# Reshaping a minibinder for the glycine cleavage system H protein

The starting design is a 63-residue, three-helix minibinder that lays its second and third helices against the target, a bacterial glycine cleavage system H protein.

Target sequence: MTNGALKISQDHVWVQTNGEGAQVGISDFAAEALGTIIYVELPEVGDEVTRGDSFAAVESGKASVELPAPISGHVLKVNEKLEDSPDLINQDTYGKGWIVVLEMKDATELDELMSKPDYDLFVAGAAEG

Starting design: DDEEEFERLVEEVIEELQREFGEVDVPFIRRLLARARAAGQTDIEEMRIRYLRLLRRRFRRRR

Here is the predicted structure of the unmutated complex.
Amino acid sequence: MTNGALKISQDHVWVQTNGEGAQVGISDFAAEALGTIIYVELPEVGDEVTRGDSFAAVESGKASVELPAPISGHVLKVNEKLEDSPDLINQDTYGKGWIVVLEMKDATELDELMSKPDYDLFVAGAAEG
Amino acid sequence: DDEEEFERLVEEVIEELQREFGEVDVPFIRRLLARARAAGQTDIEEMRIRYLRLLRRRFRRRR
Repeated sequence: MTNGALKISQDHVWVQTNGEGAQVGISDFAAEALGTIIYVELPEVGDEVTRGDSFAAVESGKASVELPAPISGHVLKVNEKLEDSPDLINQDTYGKGWIVVLEMKDATELDELMSKPDYDLFVAGAAEG
Repeated sequence: DDEEEFERLVEEVIEELQREFGEVDVPFIRRLLARARAAGQTDIEEMRIRYLRLLRRRFRRRR
């Protein structure tokens, strides 16, 4: 099983490409900060998504957050398991915690996202300051 | 007492959404409010405001 490199935006939204498209979810840092996720507002299959615009929202006991799209495209799949088990985002953040699969409109948008190591440095630097 | 207050919240939220939208997904509403309580929310009026807003948006647009 071969996946593309994990990429993460400054808005804490990850992307990983595979044979089905671009899987998208929220980072471990964001999931930890929000606490237990209790609701996910999913888009519909076929919805157009523009980078920077909200594509979904998550609700925890502490906060409600709209998720800015890390890349542009359209929704191929939504993770319907999040309707009954939204805390999969906490339990298996980069695996079963995916939110949508997108068909990318412009794969070069991935070049503007951070690798996981760069993202970890980014959030560590932001926490300090 | 806290349990009775929570159950009253649940029933009031369901009734308000039924008045506004007709048939609604009652089991989903119950599960959502129960998850919110289990996640540590204790302020009933804050829950009412927050989850009515969320559920109105859901039932107007998508499920």

All structures and effects described here come from computer prediction, and none has been checked by experiment.

From helix 2, the binder's Phe28 and Leu32 rest on target Tyr39, while Leu32 and Arg35 contact target Ile38. From helix 3, Tyr51, Leu54 and Arg58 cover the same pair. Around this patch, binder arginines meet the target's acidic Glu41, Glu59, Glu83 and Asp84.

Each round mutates the reference, meaning the best design so far, and is compared with it. Residues belong to the binder unless marked as the target's.

## Around target Ile38 and Tyr39

Round 1 combines Arg31→Ala, Arg35→Ala, Arg57→Lys and Arg63→Leu. The modelled interface deteriorates sharply, with no reliable placement of the binder. In the reference, Arg31 pairs with target Asp84 and Arg57 with target Glu41. Arg35 lies against target Ile38 and Pro86 and hydrogen-bonds to the backbone of target Ile38, Glu83 and Asp84. Alanine offers neither arginine's reach nor its charge, a plausible cause, though no single mutation can be blamed.

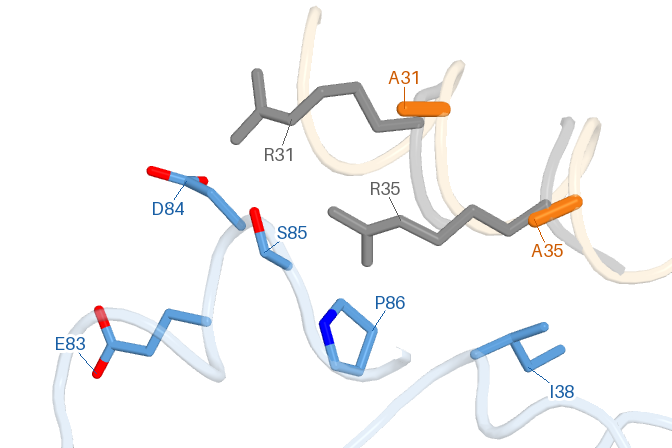
Arg35→Ala and Arg31→Ala near target Ile38, Glu83, Asp84 and Pro86, with old side chains gray, new ones orange and target residues blue. Here and below, any dashes link polar atoms that lie close in one sampled model; the description keeps to bonds found in a majority of the models.

Round 2 makes Arg58→His in helix 3. It is predicted to be beneficial and becomes the reference. Histidine keeps the hydrogen bond and packing with target Tyr39 but gives up the salt bridge to target Glu83, and Gln41 loosens from target Gly61. That bridge appears dispensable, and a compact polar ring may suit the tyrosine better than a long, flexible chain.

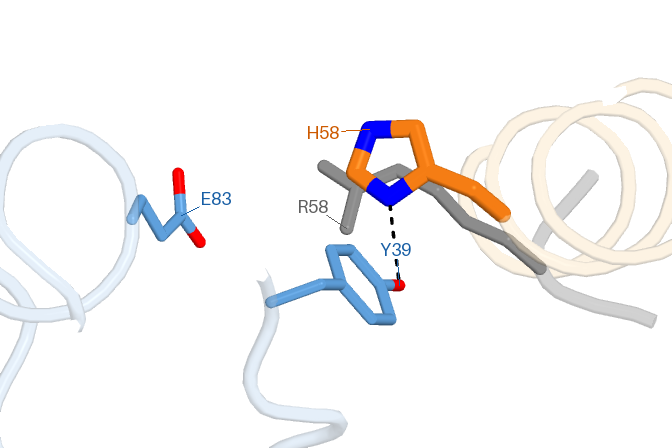
Arg58→His beside target Tyr39 and Glu83.

Round 3 tries Phe28→Leu in helix 2. The modelled interface deteriorates severely, and the complex becomes uncertain. Phe28 lies against target Tyr39 in the reference. Leucine is also hydrophobic, so the loss suggests that the broad, flat ring matters. The variant is dropped.

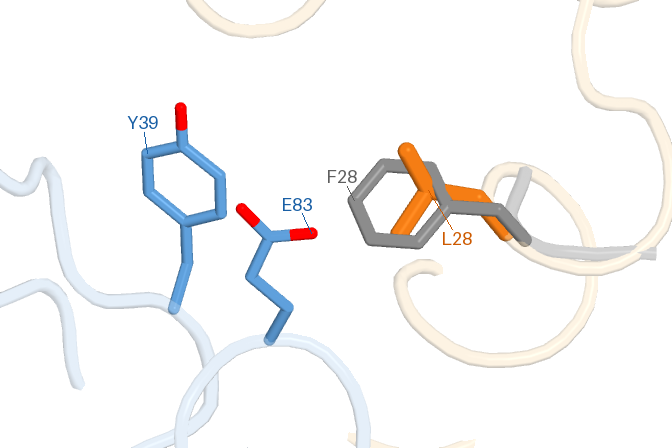
Phe28→Leu laid onto the earlier design's pose, near target Tyr39 and Glu83.

## The strand and turn from target Glu59 to Ala63

Round 4 brings Ala36→Ser, Gln41→Asp, Arg50→Pro and Arg61→Glu. The set is predicted to be strongly deleterious and yields no dependable pose. Arg50 normally pairs with target Glu59 and hydrogen-bonds to the backbone of target Ser60, Gly61 and Ala63. Proline cannot do this and may distort helix 3. Glu61 would also put a negative charge where Arg61 pairs with target Glu41.

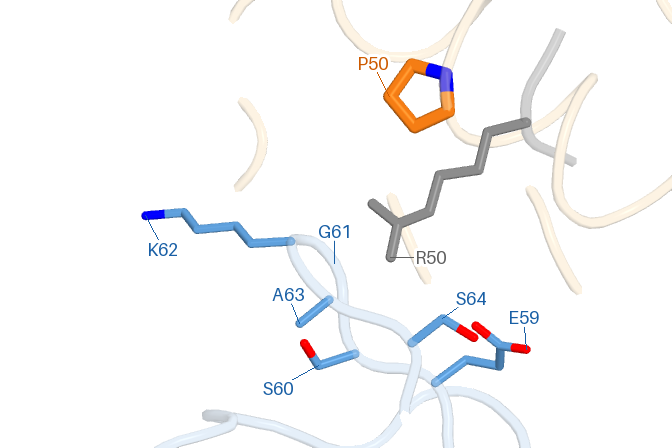
Arg50→Pro beside target Glu59, Ser60, Gly61 and Ala63.

With Ala39→Val, Arg50→Leu, Leu54→Asn and His58→Ile in round 5, the modelled interface deteriorates greatly and no trustworthy arrangement emerges. The swaps probably mismatch the surface in both directions. Nonpolar side chains replace the hydrogen-bonding Arg50 and His58, while a polar one replaces Leu54, which sits against target Tyr39 and Glu59.

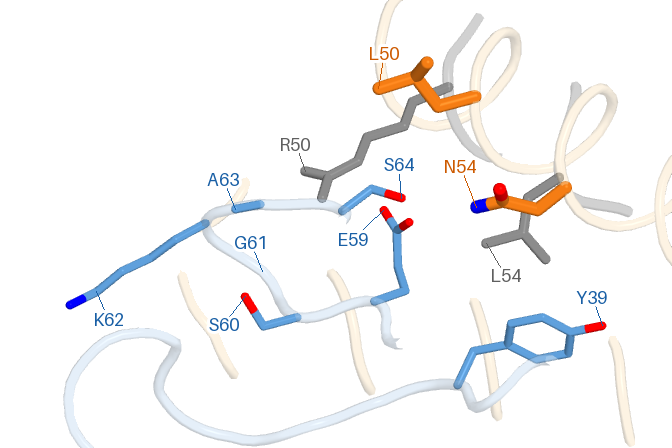
Arg50→Leu and Leu54→Asn laid onto the earlier design's pose, near target Tyr39, Glu59 and Ser60.

## The scaffold and the rim by target Glu41 and Glu83

Round 6 pairs Val13→Leu in helix 1 with Val26→Ala in helix 2. The modelled interface improves, and both are carried forward. Neither position holds a steady contact with the target, and Tyr51 loses some packing against target Glu59. The contacts do not explain the gain.

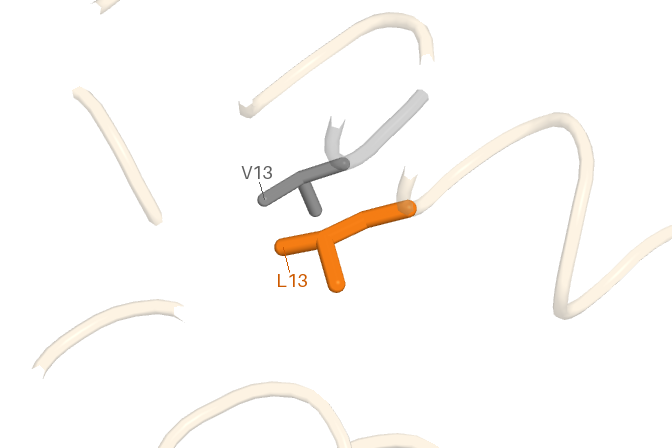
Val13→Leu, with no target residue close enough to draw.

Round 7 introduces Arg37→Met, Leu54→Ile, Arg61→Lys and Arg62→Lys. Together they are predicted to be neutral, so the reference stays. Ile54 still meets target Tyr39 and Glu59. Lys61 and Lys62 preserve salt bridges to target Glu41 and Glu83, respectively, although position 61 loses its hydrogen bond to the backbone of target Leu42. Phe28 gains packing on target Glu83, but Asp25 brings a like charge near it. Preserving side-chain character seems to be tolerated here.

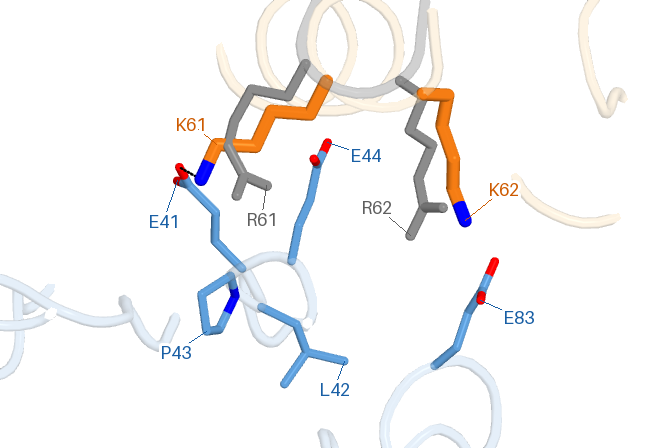
Arg61→Lys and Arg62→Lys near target Glu41, Leu42 and Glu83.

In round 8, Gln41→Ala with Arg61→Lys is predicted to be deleterious and is not kept. Lys61 retains arginine's contacts with target Glu41 and Leu42, and Leu32 gains packing on target Ile38. Ala41, however, loses the loop's faint contact with target Ile38, Ser60 and Gly61. Suspicion therefore falls on removing the glutamine, though that mutation is not tested alone.

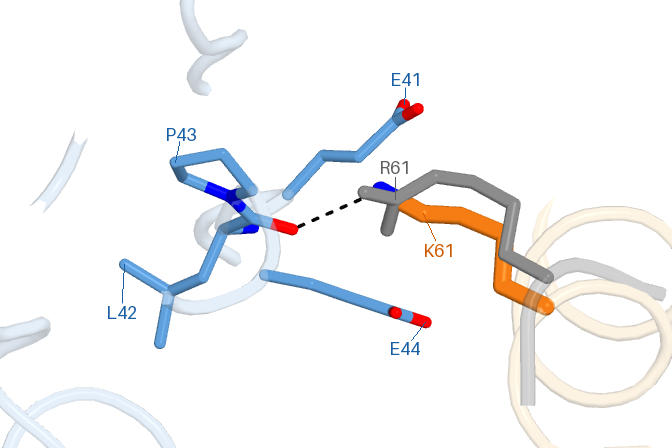
Arg61→Lys beside target Glu41 and Leu42.

Round 9 applies Gln41→Gly, Leu54→Phe, Arg57→Gln and Arg62→Asn. The modelled interface deteriorates drastically, leaving the binder's position unresolved. Uncharged amides cannot replace the salt bridges from Arg57 to target Glu41 and Glu59, or from Arg62 to target Glu83. Phenylalanine may also crowd the space beside target Tyr39.

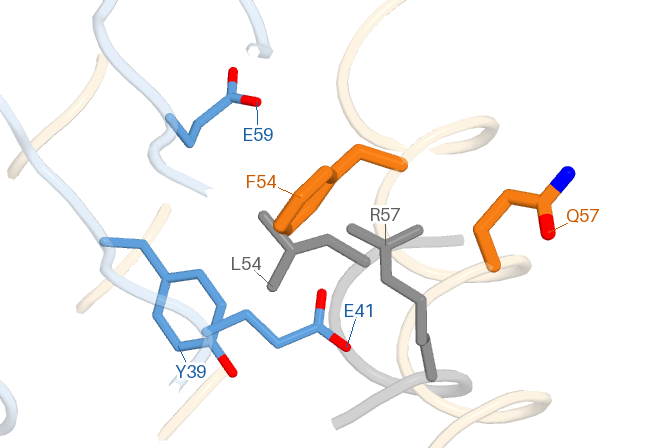
Leu54→Phe and Arg57→Gln near target Tyr39, Glu41 and Glu59.

After Asp1→Ser, Ile29→Val, Ala34→His and Arg62→Lys in round 10, the modelled interface improves, making this the new reference. Only position 62 contacts the target, and its salt bridge to target Glu83 fades to a glancing touch. No new contact accounts for the benefit, which belongs to the set as a whole.

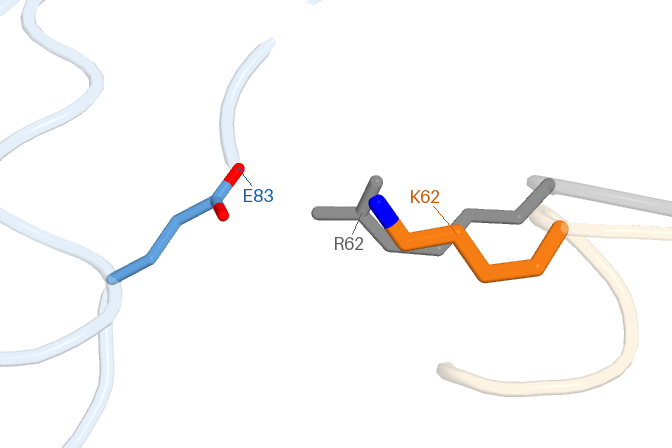
Arg62→Lys beside target Glu83.

Round 11 tests Val10→Ile in helix 1, which is predicted to be neutral and is not adopted. The position has no steady target contact. Elsewhere, Gln41 settles against target Gly61 and Arg50 hydrogen-bonds to the backbone of target Ala63, a reminder that extra contacts need not improve a prediction.

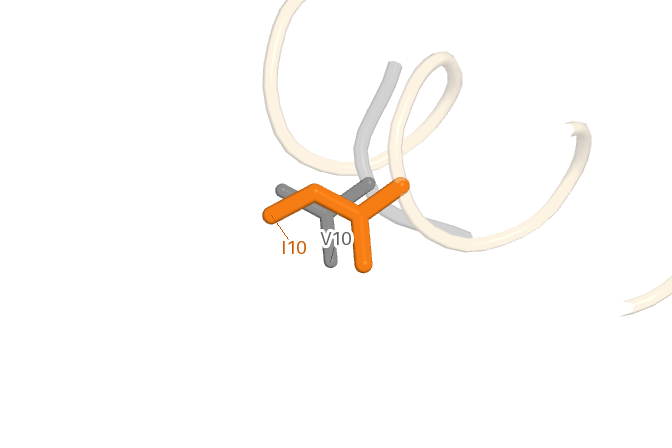
Val10→Ile, with no target residue close enough to draw.

## The faces of helices 2 and 3

Round 12 makes Leu32→Phe, Arg50→Asp, Arg57→Met and Arg61→Gln. This combination is predicted to be highly deleterious, and no credible complex forms. It removes the positive charges that Arg57 and Arg61 offer target Glu41, and Asp50 would likely repel target Glu59. Phe32 adds bulk where leucine only grazes target Ile38 and Tyr39.

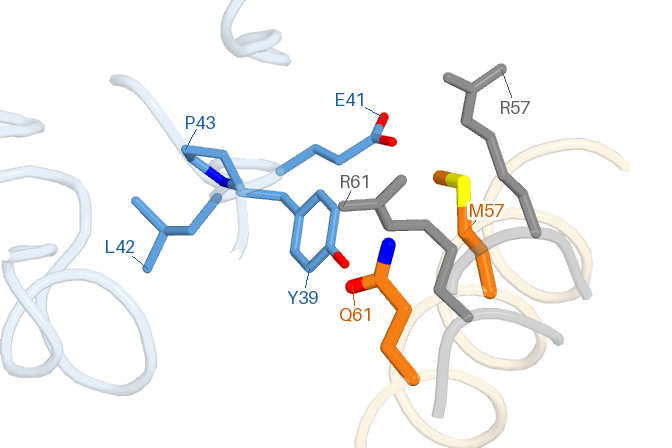
Arg61→Gln and Arg57→Met near target Tyr39, Glu41 and Leu42.

Round 13 combines Ala36→Arg and Leu54→Arg. The modelled interface deteriorates steeply, with no settled pose. Ala36 just brushes target Ile38 in the reference, and Leu54 lies on target Tyr39 and Glu59. Long, charged side chains may fit poorly at this largely nonpolar patch, even on an acidic target.

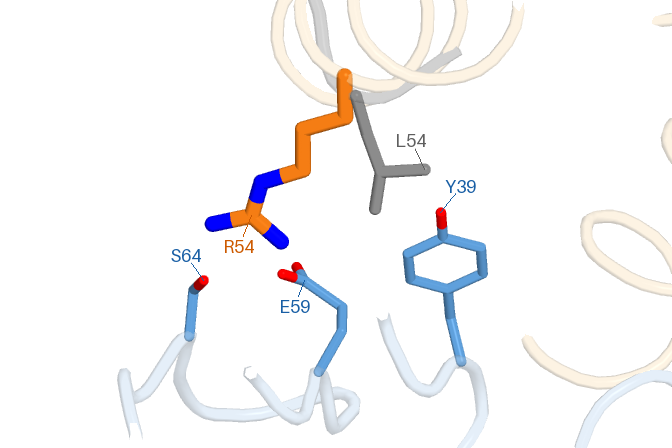
Leu54→Arg laid onto the earlier design's pose, near target Tyr39 and Glu59.

The mutations of round 14, Arg31→Asp, Arg35→Ala, Leu54→Val and Arg61→Ser, are predicted to be severely deleterious, and the docking becomes unreliable. Asp31 would face target Asp84 with a like charge. The other replacements are all shorter, probably thinning the contacts with target Ile38 and Pro86, Tyr39, and Glu41.

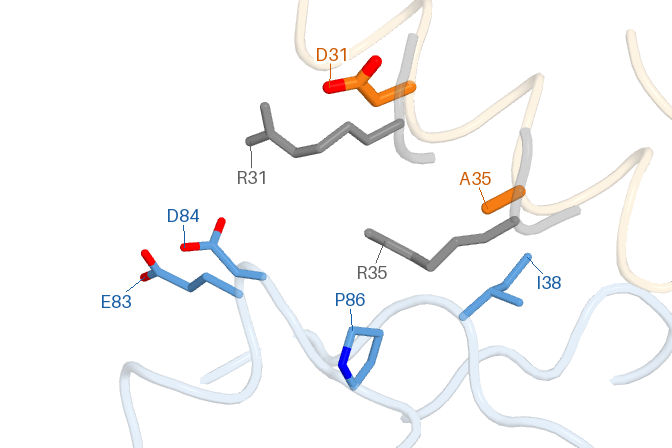
Arg35→Ala and Arg31→Asp near target Ile38, Asp84 and Pro86.

Round 15 isolates Leu54→Arg. The modelled interface deteriorates heavily, this time with a pose to inspect. Arg54 forms a salt bridge with target Glu59 but gives up leucine's packing. Arg50 loses its own bridge to that glutamate and its hydrogen bond to target Ser60, and Phe28 comes off target Tyr39. New contacts from Tyr51 to target Glu59 and from His58 to target Glu83 do not compensate. The arginine appears to take over a neighbor's partner while disrupting the hydrophobic center.

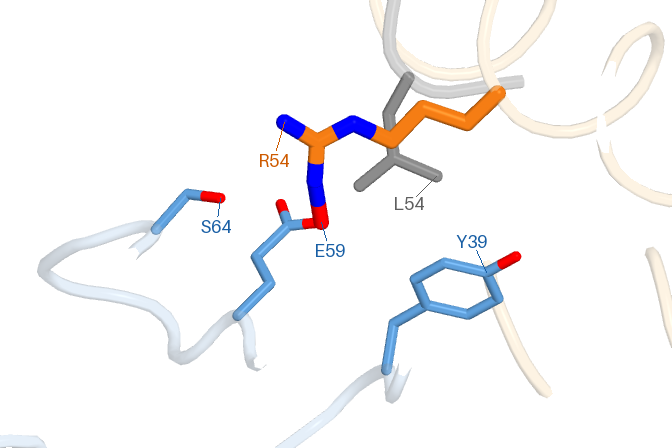
Leu54→Arg beside target Tyr39 and Glu59.

Round 16 installs Arg35→Phe, Arg50→Tyr, Tyr51→Val and His58→Leu. The result is predicted to be strongly deleterious, without a convincing binding mode. Phe35 and Leu58 lack side-chain groups for the hydrogen bonds to target Ile38 and Tyr39. Tyr50 has no charge for target Glu59, and Val51 offers target Ile38 less surface. Added hydrophobicity seems a poor substitute for these specific contacts.

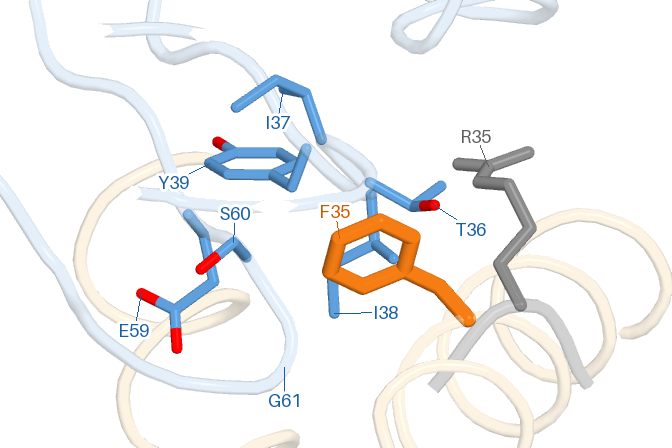
Arg35→Phe laid onto the earlier design's pose, near target Ile38, Tyr39 and Glu59.

Under Arg35→Ala, Ala39→Val, Leu54→Gln and His58→Phe in round 17, the modelled interface deteriorates sharply and the pose is again in doubt. Ala35 cannot span target Ile38 and Pro86, and Val39 adds bulk near target Ile38 and Gly61. Beside target Tyr39, Gln54 introduces polarity while Phe58 keeps a ring but cannot hydrogen-bond as histidine does. Any of these may contribute.

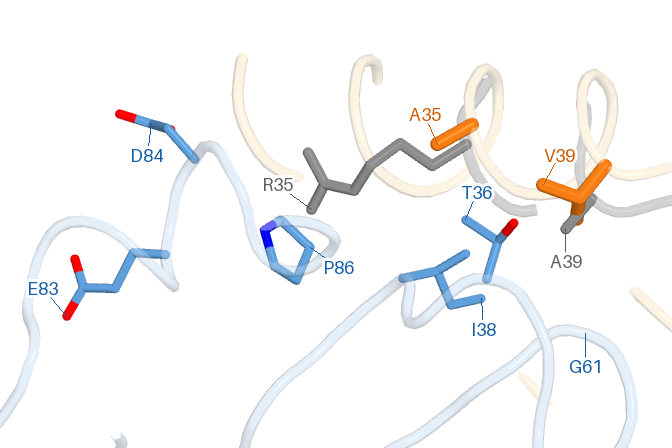
Arg35→Ala and Ala39→Val laid onto the earlier design's pose, near target Ile38, Gly61 and Pro86.

## The binder's periphery and its contacts with target acids

Round 18 combines Asp2→Glu, Val10→Ile, Pro27→Gly and Arg63→Gln. The set is predicted to be beneficial and becomes the reference. None of these positions steadily touches the target, so the contacts offer no explanation. An indirect effect on the helices is possible. Val10→Ile was neutral alone, which suggests that the other mutations, or the combination, matter.

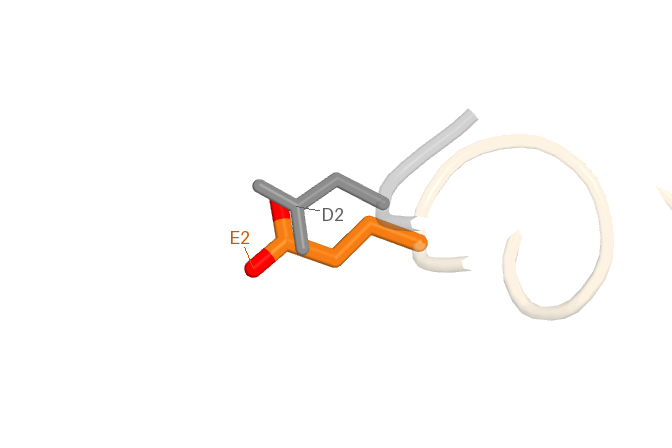
Asp2→Glu, with no target residue close enough to draw.

Round 19 makes Phe28→Tyr, Arg31→Asn, Arg50→Tyr and Arg57→Asn. The modelled interface deteriorates greatly, and the reference stands. Tyr28 only skims target Tyr39 and Glu83, where phenylalanine packed. Asn31 and Asn57 lose hold of target Asp84 and Glu41. Tyr50 hydrogen-bonds to target Glu59 but loses the salt bridge and the bond to target Ser60. Shorter or uncharged polar groups seem unable to stand in for the arginines collectively.

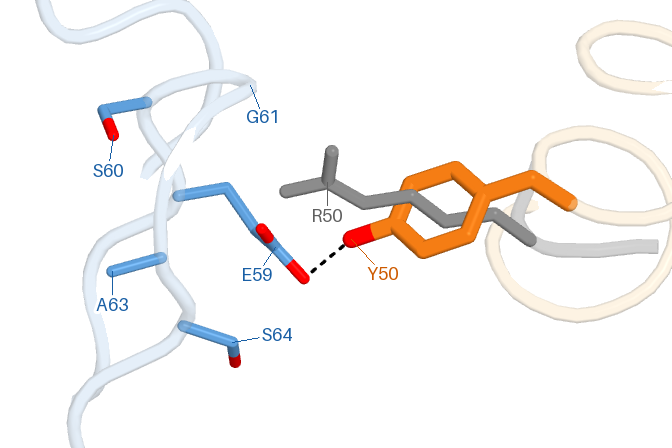
Arg50→Tyr beside target Glu59 and Ser60.

## What this target asks of a binder

The best design comes from round 18, with a confidently predicted interface that is far better than the starting one. It carries Asp1→Ser, Asp2→Glu, Val10→Ile, Val13→Leu, Val26→Ala, Pro27→Gly, Ile29→Val, Ala34→His, Arg58→His, Arg62→Lys and Arg63→Gln.

Final design: SEEEEFERLIEELIEELQREFGEVDAGFVRRLLHRARAAGQTDIEEMRIRYLRLLRRHFRRKQ

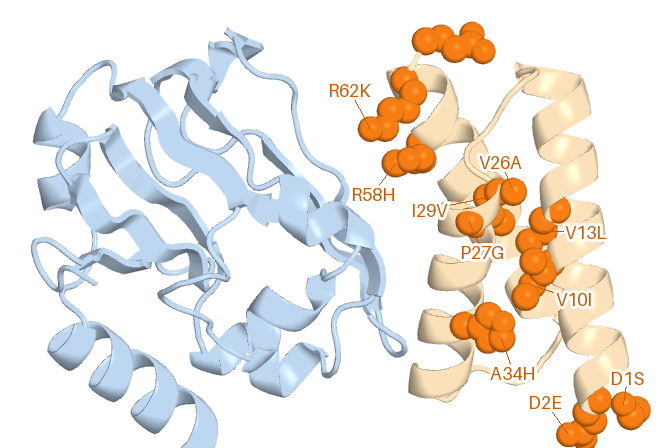
The final complex, with the target pale blue, the binder pale orange and side chains that differ from the start as orange spheres.

The predictions favor close packing over target Ile38 and Tyr39. That means phenylalanine at binder position 28, leucine or possibly isoleucine at 54, and histidine at 58 to both pack and hydrogen-bond. Tyr51 and Arg35 cover target Ile38, with Arg35 also reaching the target backbone.

Around that center they favor long, positive side chains: Arg31 for target Asp84, Arg50 for target Glu59, and Arg57 and Arg61 for target Glu41. The evidence for these comes from grouped mutations. Lysine appears tolerable at 62, where it pairs with target Glu83 in the final model. Positions away from the target are also worth varying, although their predicted gains remain unexplained.

The clearest things to avoid are leucine at 28 and arginine at 54, each strongly deleterious alone in the predictions. Stripping or reversing several of the surrounding positive charges also fares badly. Salt bridges appear useful around the hydrophobic center, but not at the expense of its packing.